A nanobody against a plant ADP-ribosyl cyclase

The target is ADP-ribosyl cyclase/cyclic ADP-ribose hydrolase from Mesangiospermae, possibly a single domain of it: MASTSTQKASSVTISHTYDVFLSFRGEDTRKNFTDHLYKNLDAYGICTFRDDEELEKGRDIAFDLSRAIEESKIFIVIFSKNYANSRWCLNELLKIIESMEEEGKIVLPIFYHVNPSDVRKQLGSYGDAFANHEKDADEEKKARIQKWRTALSKASNLSGWHIDEQ

Our starting nanobody, numbered sequentially along its chain, is: QVQLVESGGGLVQAGDSLRLSCAASGLTLGRSLSGWFRQAPGREREFVASIGIGSDNTYGTDSVKGRFAISRDNAKNTMYLQMNSLKPEDTAVYYCAALSFARGANYGLYWGQGTQVTVSS

Predicted structure:
Amino acid sequence: MASTSTQKASSVTISHTYDVFLSFRGEDTRKNFTDHLYKNLDAYGICTFRDDEELEKGRDIAFDLSRAIEESKIFIVIFSKNYANSRWCLNELLKIIESMEEEGKIVLPIFYHVNPSDVRKQLGSYGDAFANHEKDADEEKKARIQKWRTALSKASNLSGWHIDEQ
Amino acid sequence: QVQLVESGGGLVQAGDSLRLSCAASGLTLGRSLSGWFRQAPGREREFVASIGIGSDNTYGTDSVKGRFAISRDNAKNTMYLQMNSLKPEDTAVYYCAALSFARGANYGLYWGQGTQVTVSS
């Protein structure tokens, strides 16, 4: 009884579908770091969702990213070189940060071969990504781009882990 | 209840070595994603090193590469940071951290209280 879910949804008995939600750019880490992390978590019985854009393209139309986020306890966000090139990843990050701020969920940023300062300030490869997003952007997209920048800054201000495989 | 307790900090000379310890209770470090962070005066807390779940894989920030080594003793439920060739730039409060996936009361991200390392020139 004392261990009832803290994410209070409308359901009668709250259970989490996922212990961990992995947000990552498949192009960068699917076949290496993210796969290894997933397999280690799985081997320890940790129910883990891998939100891979390529895998999601074939999913049932009923899939709802917002529901997957709502049903997750911990978010591991793997910031890699091309993370910010993906609108999928950036939109997902918005929802993750919202979940952290509104529901107190835990977010752990992992900086995979990227400088946290570049993520925070959108410099380097992150600067290049945003230059591309801003090309020919109308007012609605400019507003979304600003939300993306704010979310990256908030996430990178969390105490995150640096990964150097070399 | 979870507790992480750092020890081994102190005042040393440049070029010296120190070994920090992080003793854990209420969680198992070998089943956790764990590591060391540091915060120098006037700077943001930064990642130093980490060790993987159920593996010997270790990761470290470039500024300490080759000088610092993280390790874990599962029998003592203790994580270590061996710091060699210390520089004044390594002066900081060092924190251990662990993300526990255990269900129930031990679930979460936990931080120690910090231990001061001061390296004089």

Every structure and outcome here is a computer prediction, and nothing has been measured in an assay.

Design 1. In our computational screen, G30Y/G108Y/L109N is predicted to weaken binding. Originally, G30 in CDR1 grazes target Y44, while G108 and L109 in CDR3 brush target I106. The mutant has no reliable pose, perhaps because two rings are hard to fit where glycines stood. The starting nanobody remains our reference.

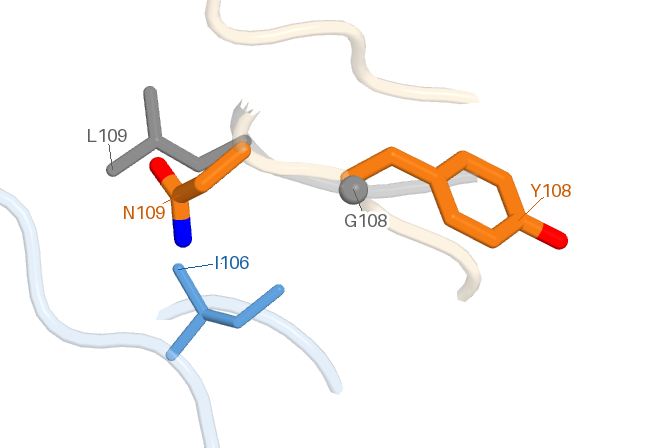
G108Y/L109N overlaid on the earlier pose near target I106, with old side chains gray, new ones orange and target residues blue. Only one of the repeated predictions is pictured each time, with dashes for its possible hydrogen bonds; a bond that most other predictions lack is treated as absent in the text.

Design 2. Put simply, L33W/Y107V should make this binder stick less tightly, by our prediction. L33 in CDR1 rests on target W161. Y107 in CDR3 lies against target K73 and I74 and hydrogen-bonds to their backbone. Valine cannot make those bonds and tryptophan may crowd, but no dependable pose emerges to check.

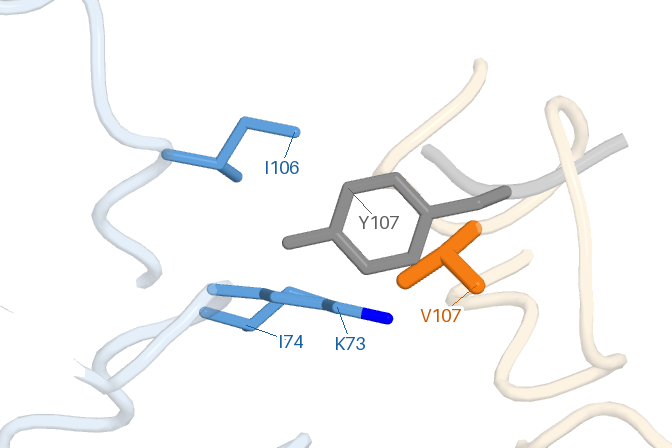
Y107V with target K73, I74 and I106.

Design 3. The way I see it, L33K/Y107F is a predicted loss for binding. It puts a charge where leucine meets target W161 and removes tyrosine's hydrogen-bonding hydroxyl. Either could hurt, and the binder cannot be placed with confidence.

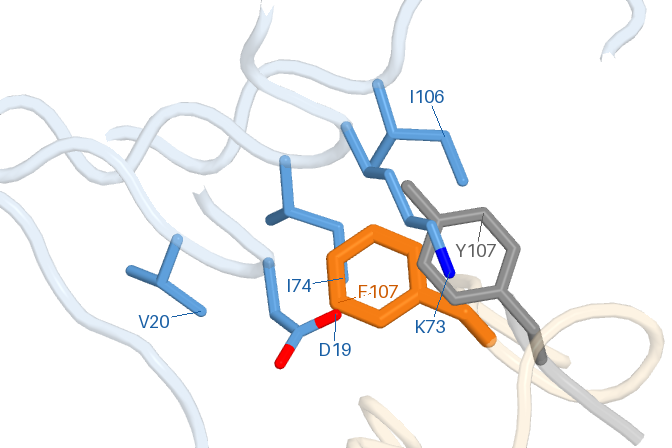
Y107F overlaid on the earlier pose, near target D19, K73, I74 and I106.

Design 4. With L33M, the binder is expected to bind more tightly. Residue 33 shifts from target W161 to target L108, and binder R103 gains a hydrogen bond to the backbone of target G45. I infer that slim, flexible methionine suits this hydrophobic patch. This becomes the reference.

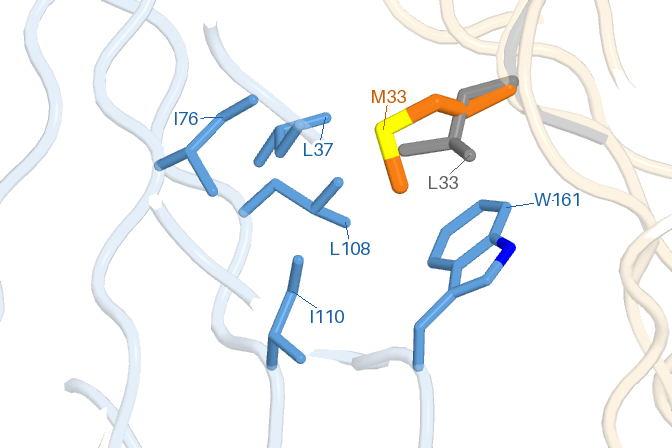
L33M among target L37, I76, L108, I110 and W161.

Design 5. Our screen predicts that R31W/S50T/L109V weakens binding greatly. In the reference, R31 in CDR1 leans on target Y44, while S50 in CDR2 and L109 both meet target W161. Branching near the backbone may fit poorly around that ring, but with three mutations and no credible pose, I cannot assign blame.

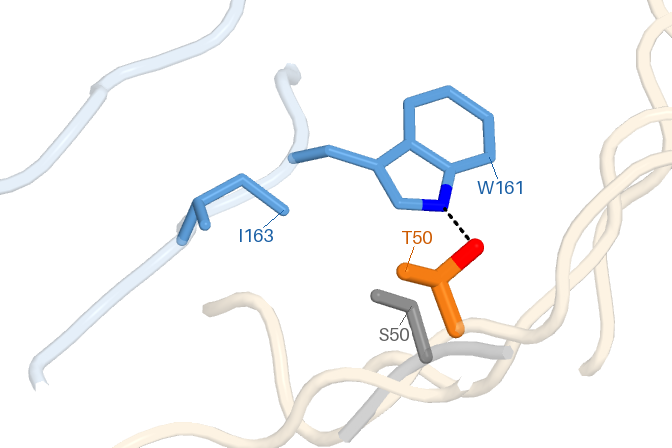
S50T beside target W161 and I163.

Design 6. Put simply, Y107N makes the modelled binder stick far less tightly. The tyrosine covers target K73, I74 and I106, and with asparagine the pose becomes uncertain. This mutation comes alone, so position 107 matters. Probably a short polar side chain cannot cover that largely nonpolar surface.

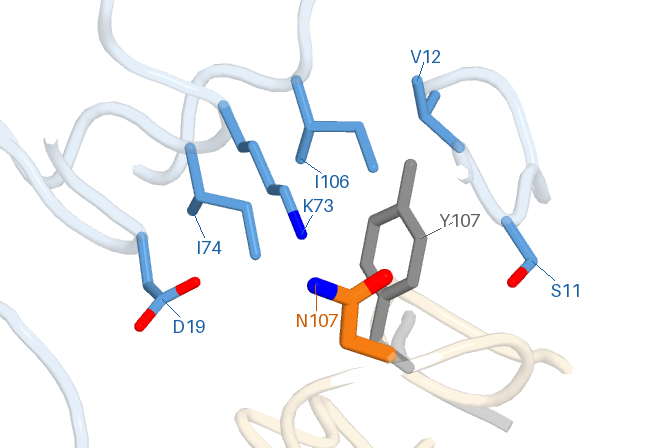
Y107N near target D19, K73, I74 and I106.

Design 7. As I read it, G30R/L109D is a large predicted loss. G30 only skims target Y44, but L109 sits against target W161, an unwelcoming neighbor for a carboxylate. That is a plausible cause, though arginine may contribute and we have no trustworthy pose.

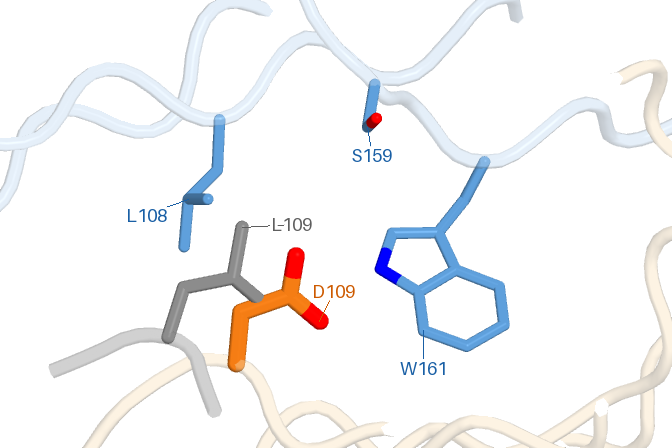
L109D near target L108, S159 and W161.

Design 8. With G35L, the binder is expected to bind much less tightly. G35 in CDR1 hardly reaches target W161, and leucine leaves no convincing complex. That faint contact explains little, but I suspect glycine leaves room that the nanobody or the interface needs.

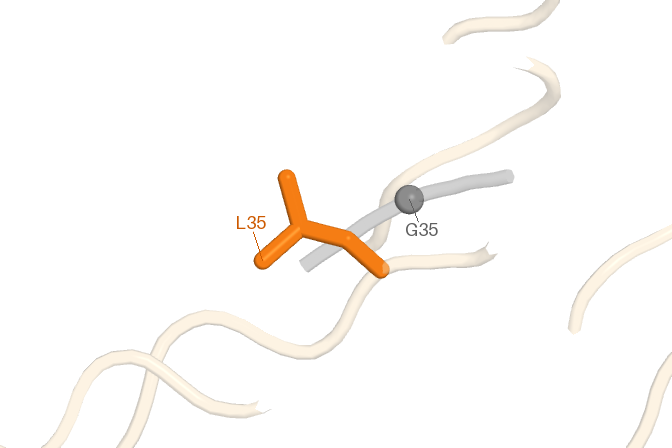
G35L, with no target residue close enough to be drawn.

Design 9. In our screen, I53T/G54Y/F101G is predicted to weaken binding sharply. In CDR2, the I53 backbone hydrogen-bonds to target N40 and G54 grazes target Y44. F101 in CDR3 nestles among target V20, L41, I46, I74 and I76. No clear pose survives. Emptying that hydrophobic pocket is my first suspect, although the mutations are not separated.

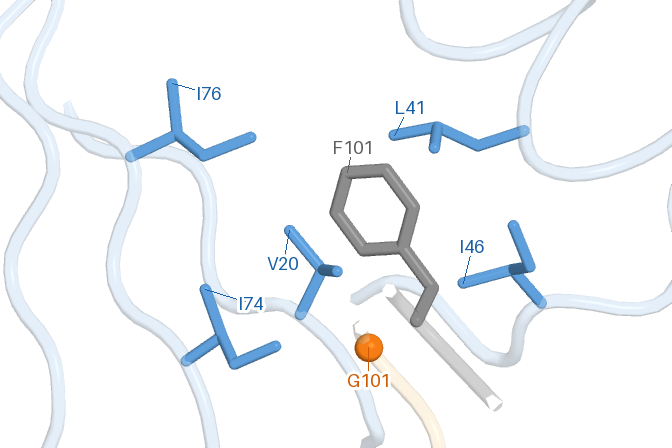
F101G overlaid on the earlier pose, among target V20, L41, I46, I74 and I76.

Design 10. In plain terms, R31K/A102H/Y107R is predicted to make the binder stick more tightly. K31 keeps the contact with target Y44, and CDR3 residue 102 has no consistent partner before or after. R107 gives up target I106 but still lies along target K73 and I74, and its charged tip forms a salt bridge with target D19. Binder R103 loses its bond to target G45. We cannot credit any one mutation, and all three enter the reference.

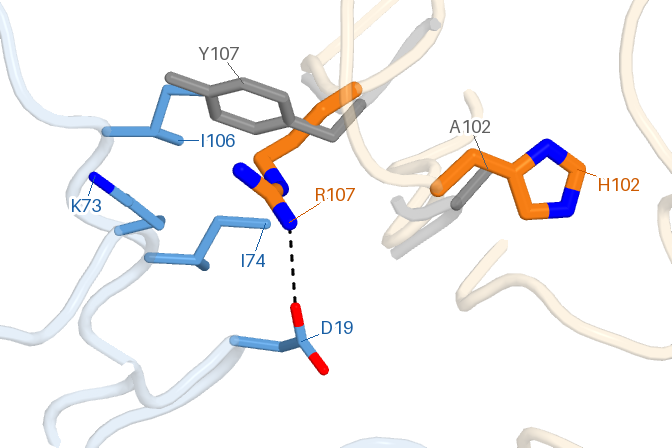
Y107R/A102H with target D19, K73, I74 and I106.

Design 11. To my eye, L99F is a loss for predicted binding. This CDR3 residue keeps target I74 and L108 and adds target I106, but binder M33 loses its hold on target L108. The larger ring seems to gain contact at a neighbor's expense.

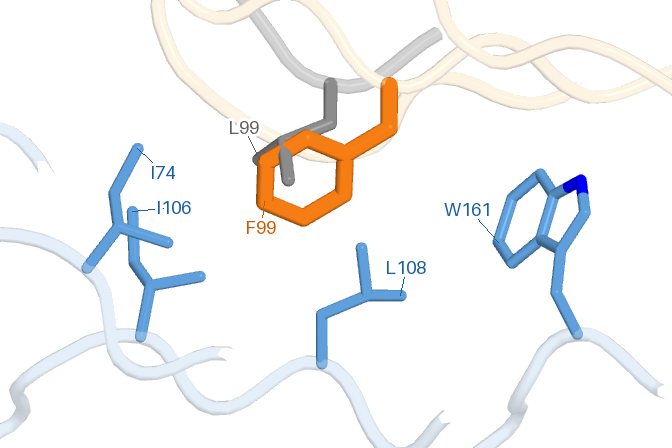
L99F among target I74, I106, L108 and W161.

Design 12. With G30M, we expect tighter binding. Methionine only brushes target Y44, just as glycine does, so the contacts do not explain the gain. We carry it into the reference.

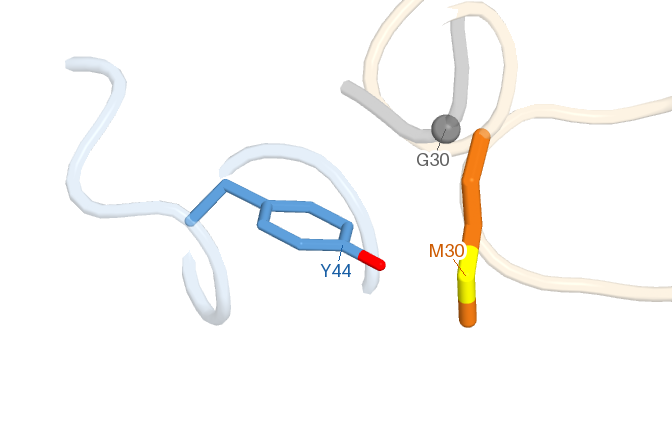
G30M near target Y44.

Design 13. Our screen predicts much weaker binding for M30R/L109V. Where methionine skims target Y44, arginine hydrogen-bonds to it. Meanwhile, residue 109 goes from resting on target W161 to just grazing target I106. Perhaps the new bond cannot repay the lost packing, though neither mutation is tested alone.

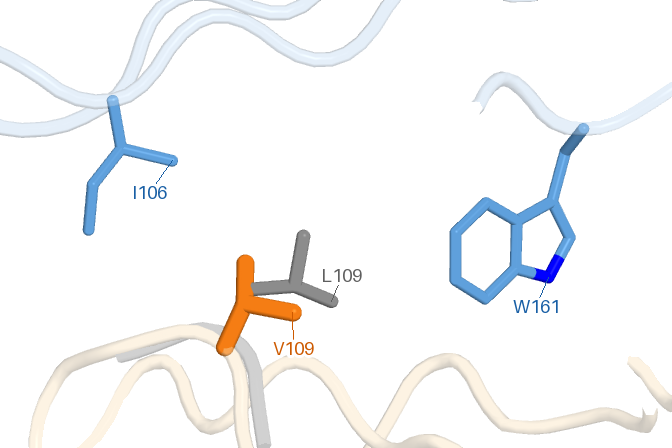
L109V near target I106 and W161.

Design 14. Put simply, I53V/L99V makes the modelled binder stick more tightly. V53 keeps target Y44 and the backbone bond to target N40, and adds target L37. V99 releases target I74 but holds target L108, and binder A97 now meets target W161. Trimming two side chains may let the surfaces settle together. The pair joins the reference.

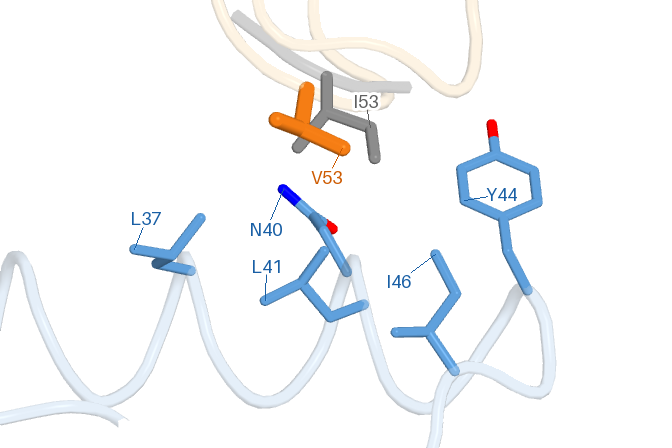
I53V with target L37, N40, L41, Y44 and I46.

Design 15. The way I see it, M33R/L109M is a major predicted loss. M33 now contacts both target L108 and W161, while L109 only lightly touches those two and target I106. The mutant has no reliable pose. As with lysine earlier, a charge at 33 may be costly in this greasy patch, but again it has company.

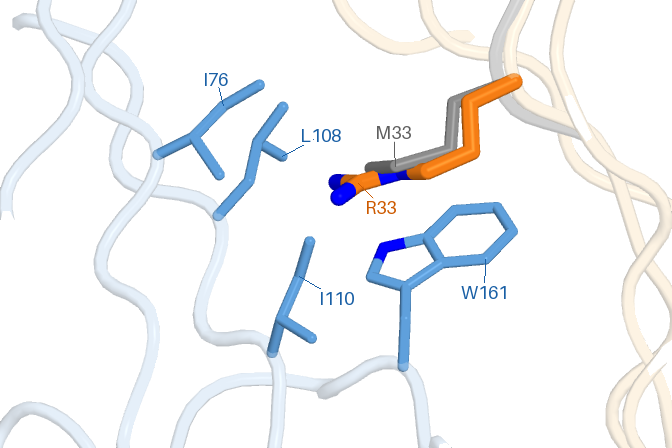
M33R overlaid on the earlier pose, among target I76, L108, I110 and W161.

Design 16. With R107Y, the binder is expected to bind about as tightly. Tyrosine gives up the salt bridge to target D19, keeps target K73 and I74 and regains target I106, while binder L109 settles against target L108. So the bridge looks replaceable by packing. The reference keeps arginine.

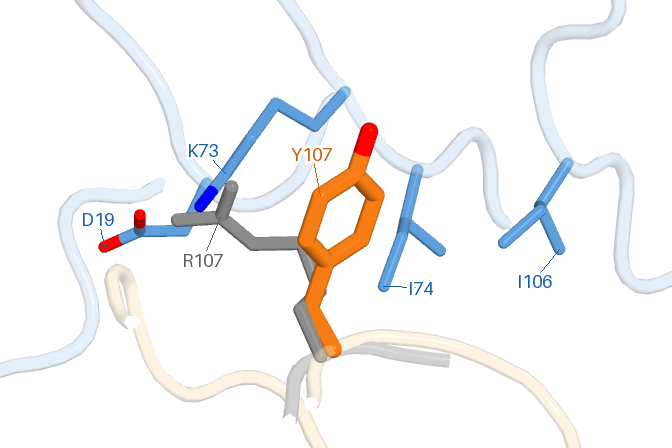
R107Y with target D19, K73, I74 and I106.

Design 17. In our screen, M33R/G35L/F101H is predicted to weaken binding severely, leaving the pose unresolved. It brings a charge to target L108 and W161, fills the space at G35 near that tryptophan, and offers a more polar ring to the hydrophobic pocket around F101. G35L is already damaging alone, so we learn little about the other two.

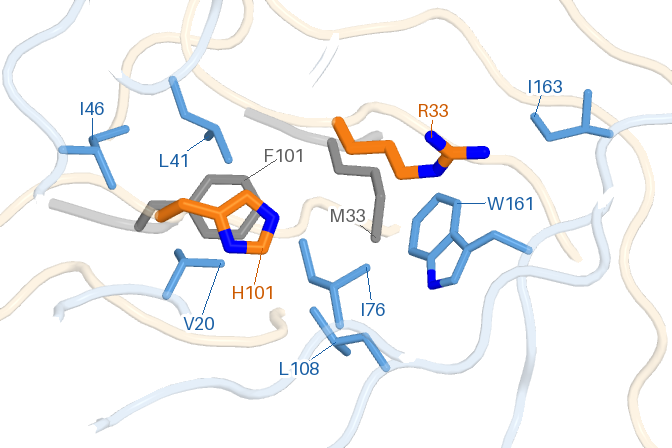
F101H/M33R overlaid on the earlier pose, near target V20, L41, I46, I76, L108 and W161.

Design 18. Put simply, M33F/G54L is predicted to make the binder stick far less tightly. F33 keeps target L108 and W161 and adds target I110. L54 presses on target N40 and Y44, which glycine only skims, and binder V99 reaches target W161. These extra contacts do not explain the loss, though crowding or lost glycine flexibility might.

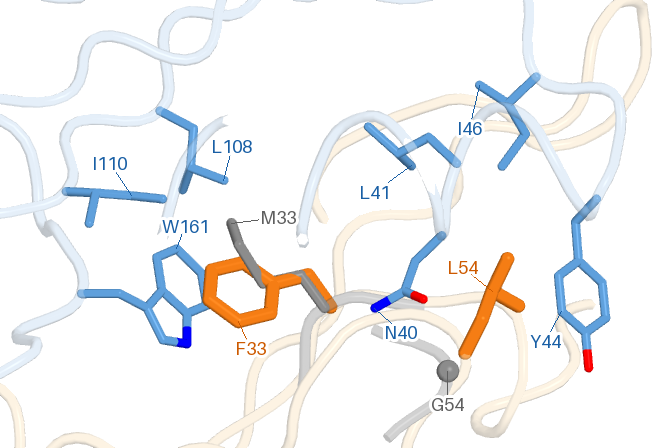
M33F/G54L with target N40, Y44, L108, I110 and W161.

The best overall is design 14, carrying G30M/R31K/L33M/I53V/L99V/A102H/Y107R. Its modelled interface is confident, and its predicted binding is far better than at the start. Its sequence is: QVQLVESGGGLVQAGDSLRLSCAASGLTLMKSMSGWFRQAPGREREFVASIGVGSDNTYGTDSVKGRFAISRDNAKNTMYLQMNSLKPEDTAVYYCAAVSFHRGANRGLYWGQGTQVTVSS

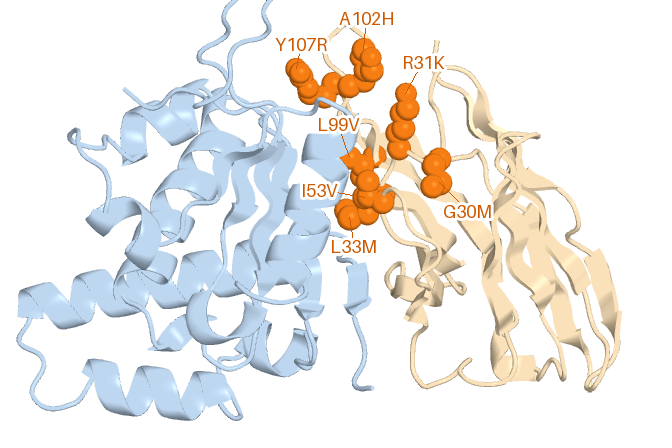
The final complex, with the target pale blue, the binder pale orange and side chains that differ from the start as orange spheres.

So what does this target want? The predictions favor closely fitted hydrophobic side chains. Binder F101 fills the pocket of target V20, L41, I46, I74 and I76. Flexible M33 and compact V99 cover target L108. Target W161 is surrounded by binder M33, S50, A97 and the framework aromatics F37 and F47, the last two never varied. Along the target's helix, binder V53 and K31 meet Y44.

At binder position 107, the predictions favor a long or broad side chain, arginine or tyrosine, over target K73 and I74. Target D19 offers a salt bridge to R107 and another to R103. Methionine at binder position 30 helps for reasons the contacts do not reveal.

The predictions argue against leucine at 35, phenylalanine at 99 and asparagine at 107, each tested alone. More tentatively, since the evidence comes from combinations, they disfavor charges or large rings at 33, bulk at 54, and replacing F101 or L109. On this surface, a good fit appears to matter more than added contact.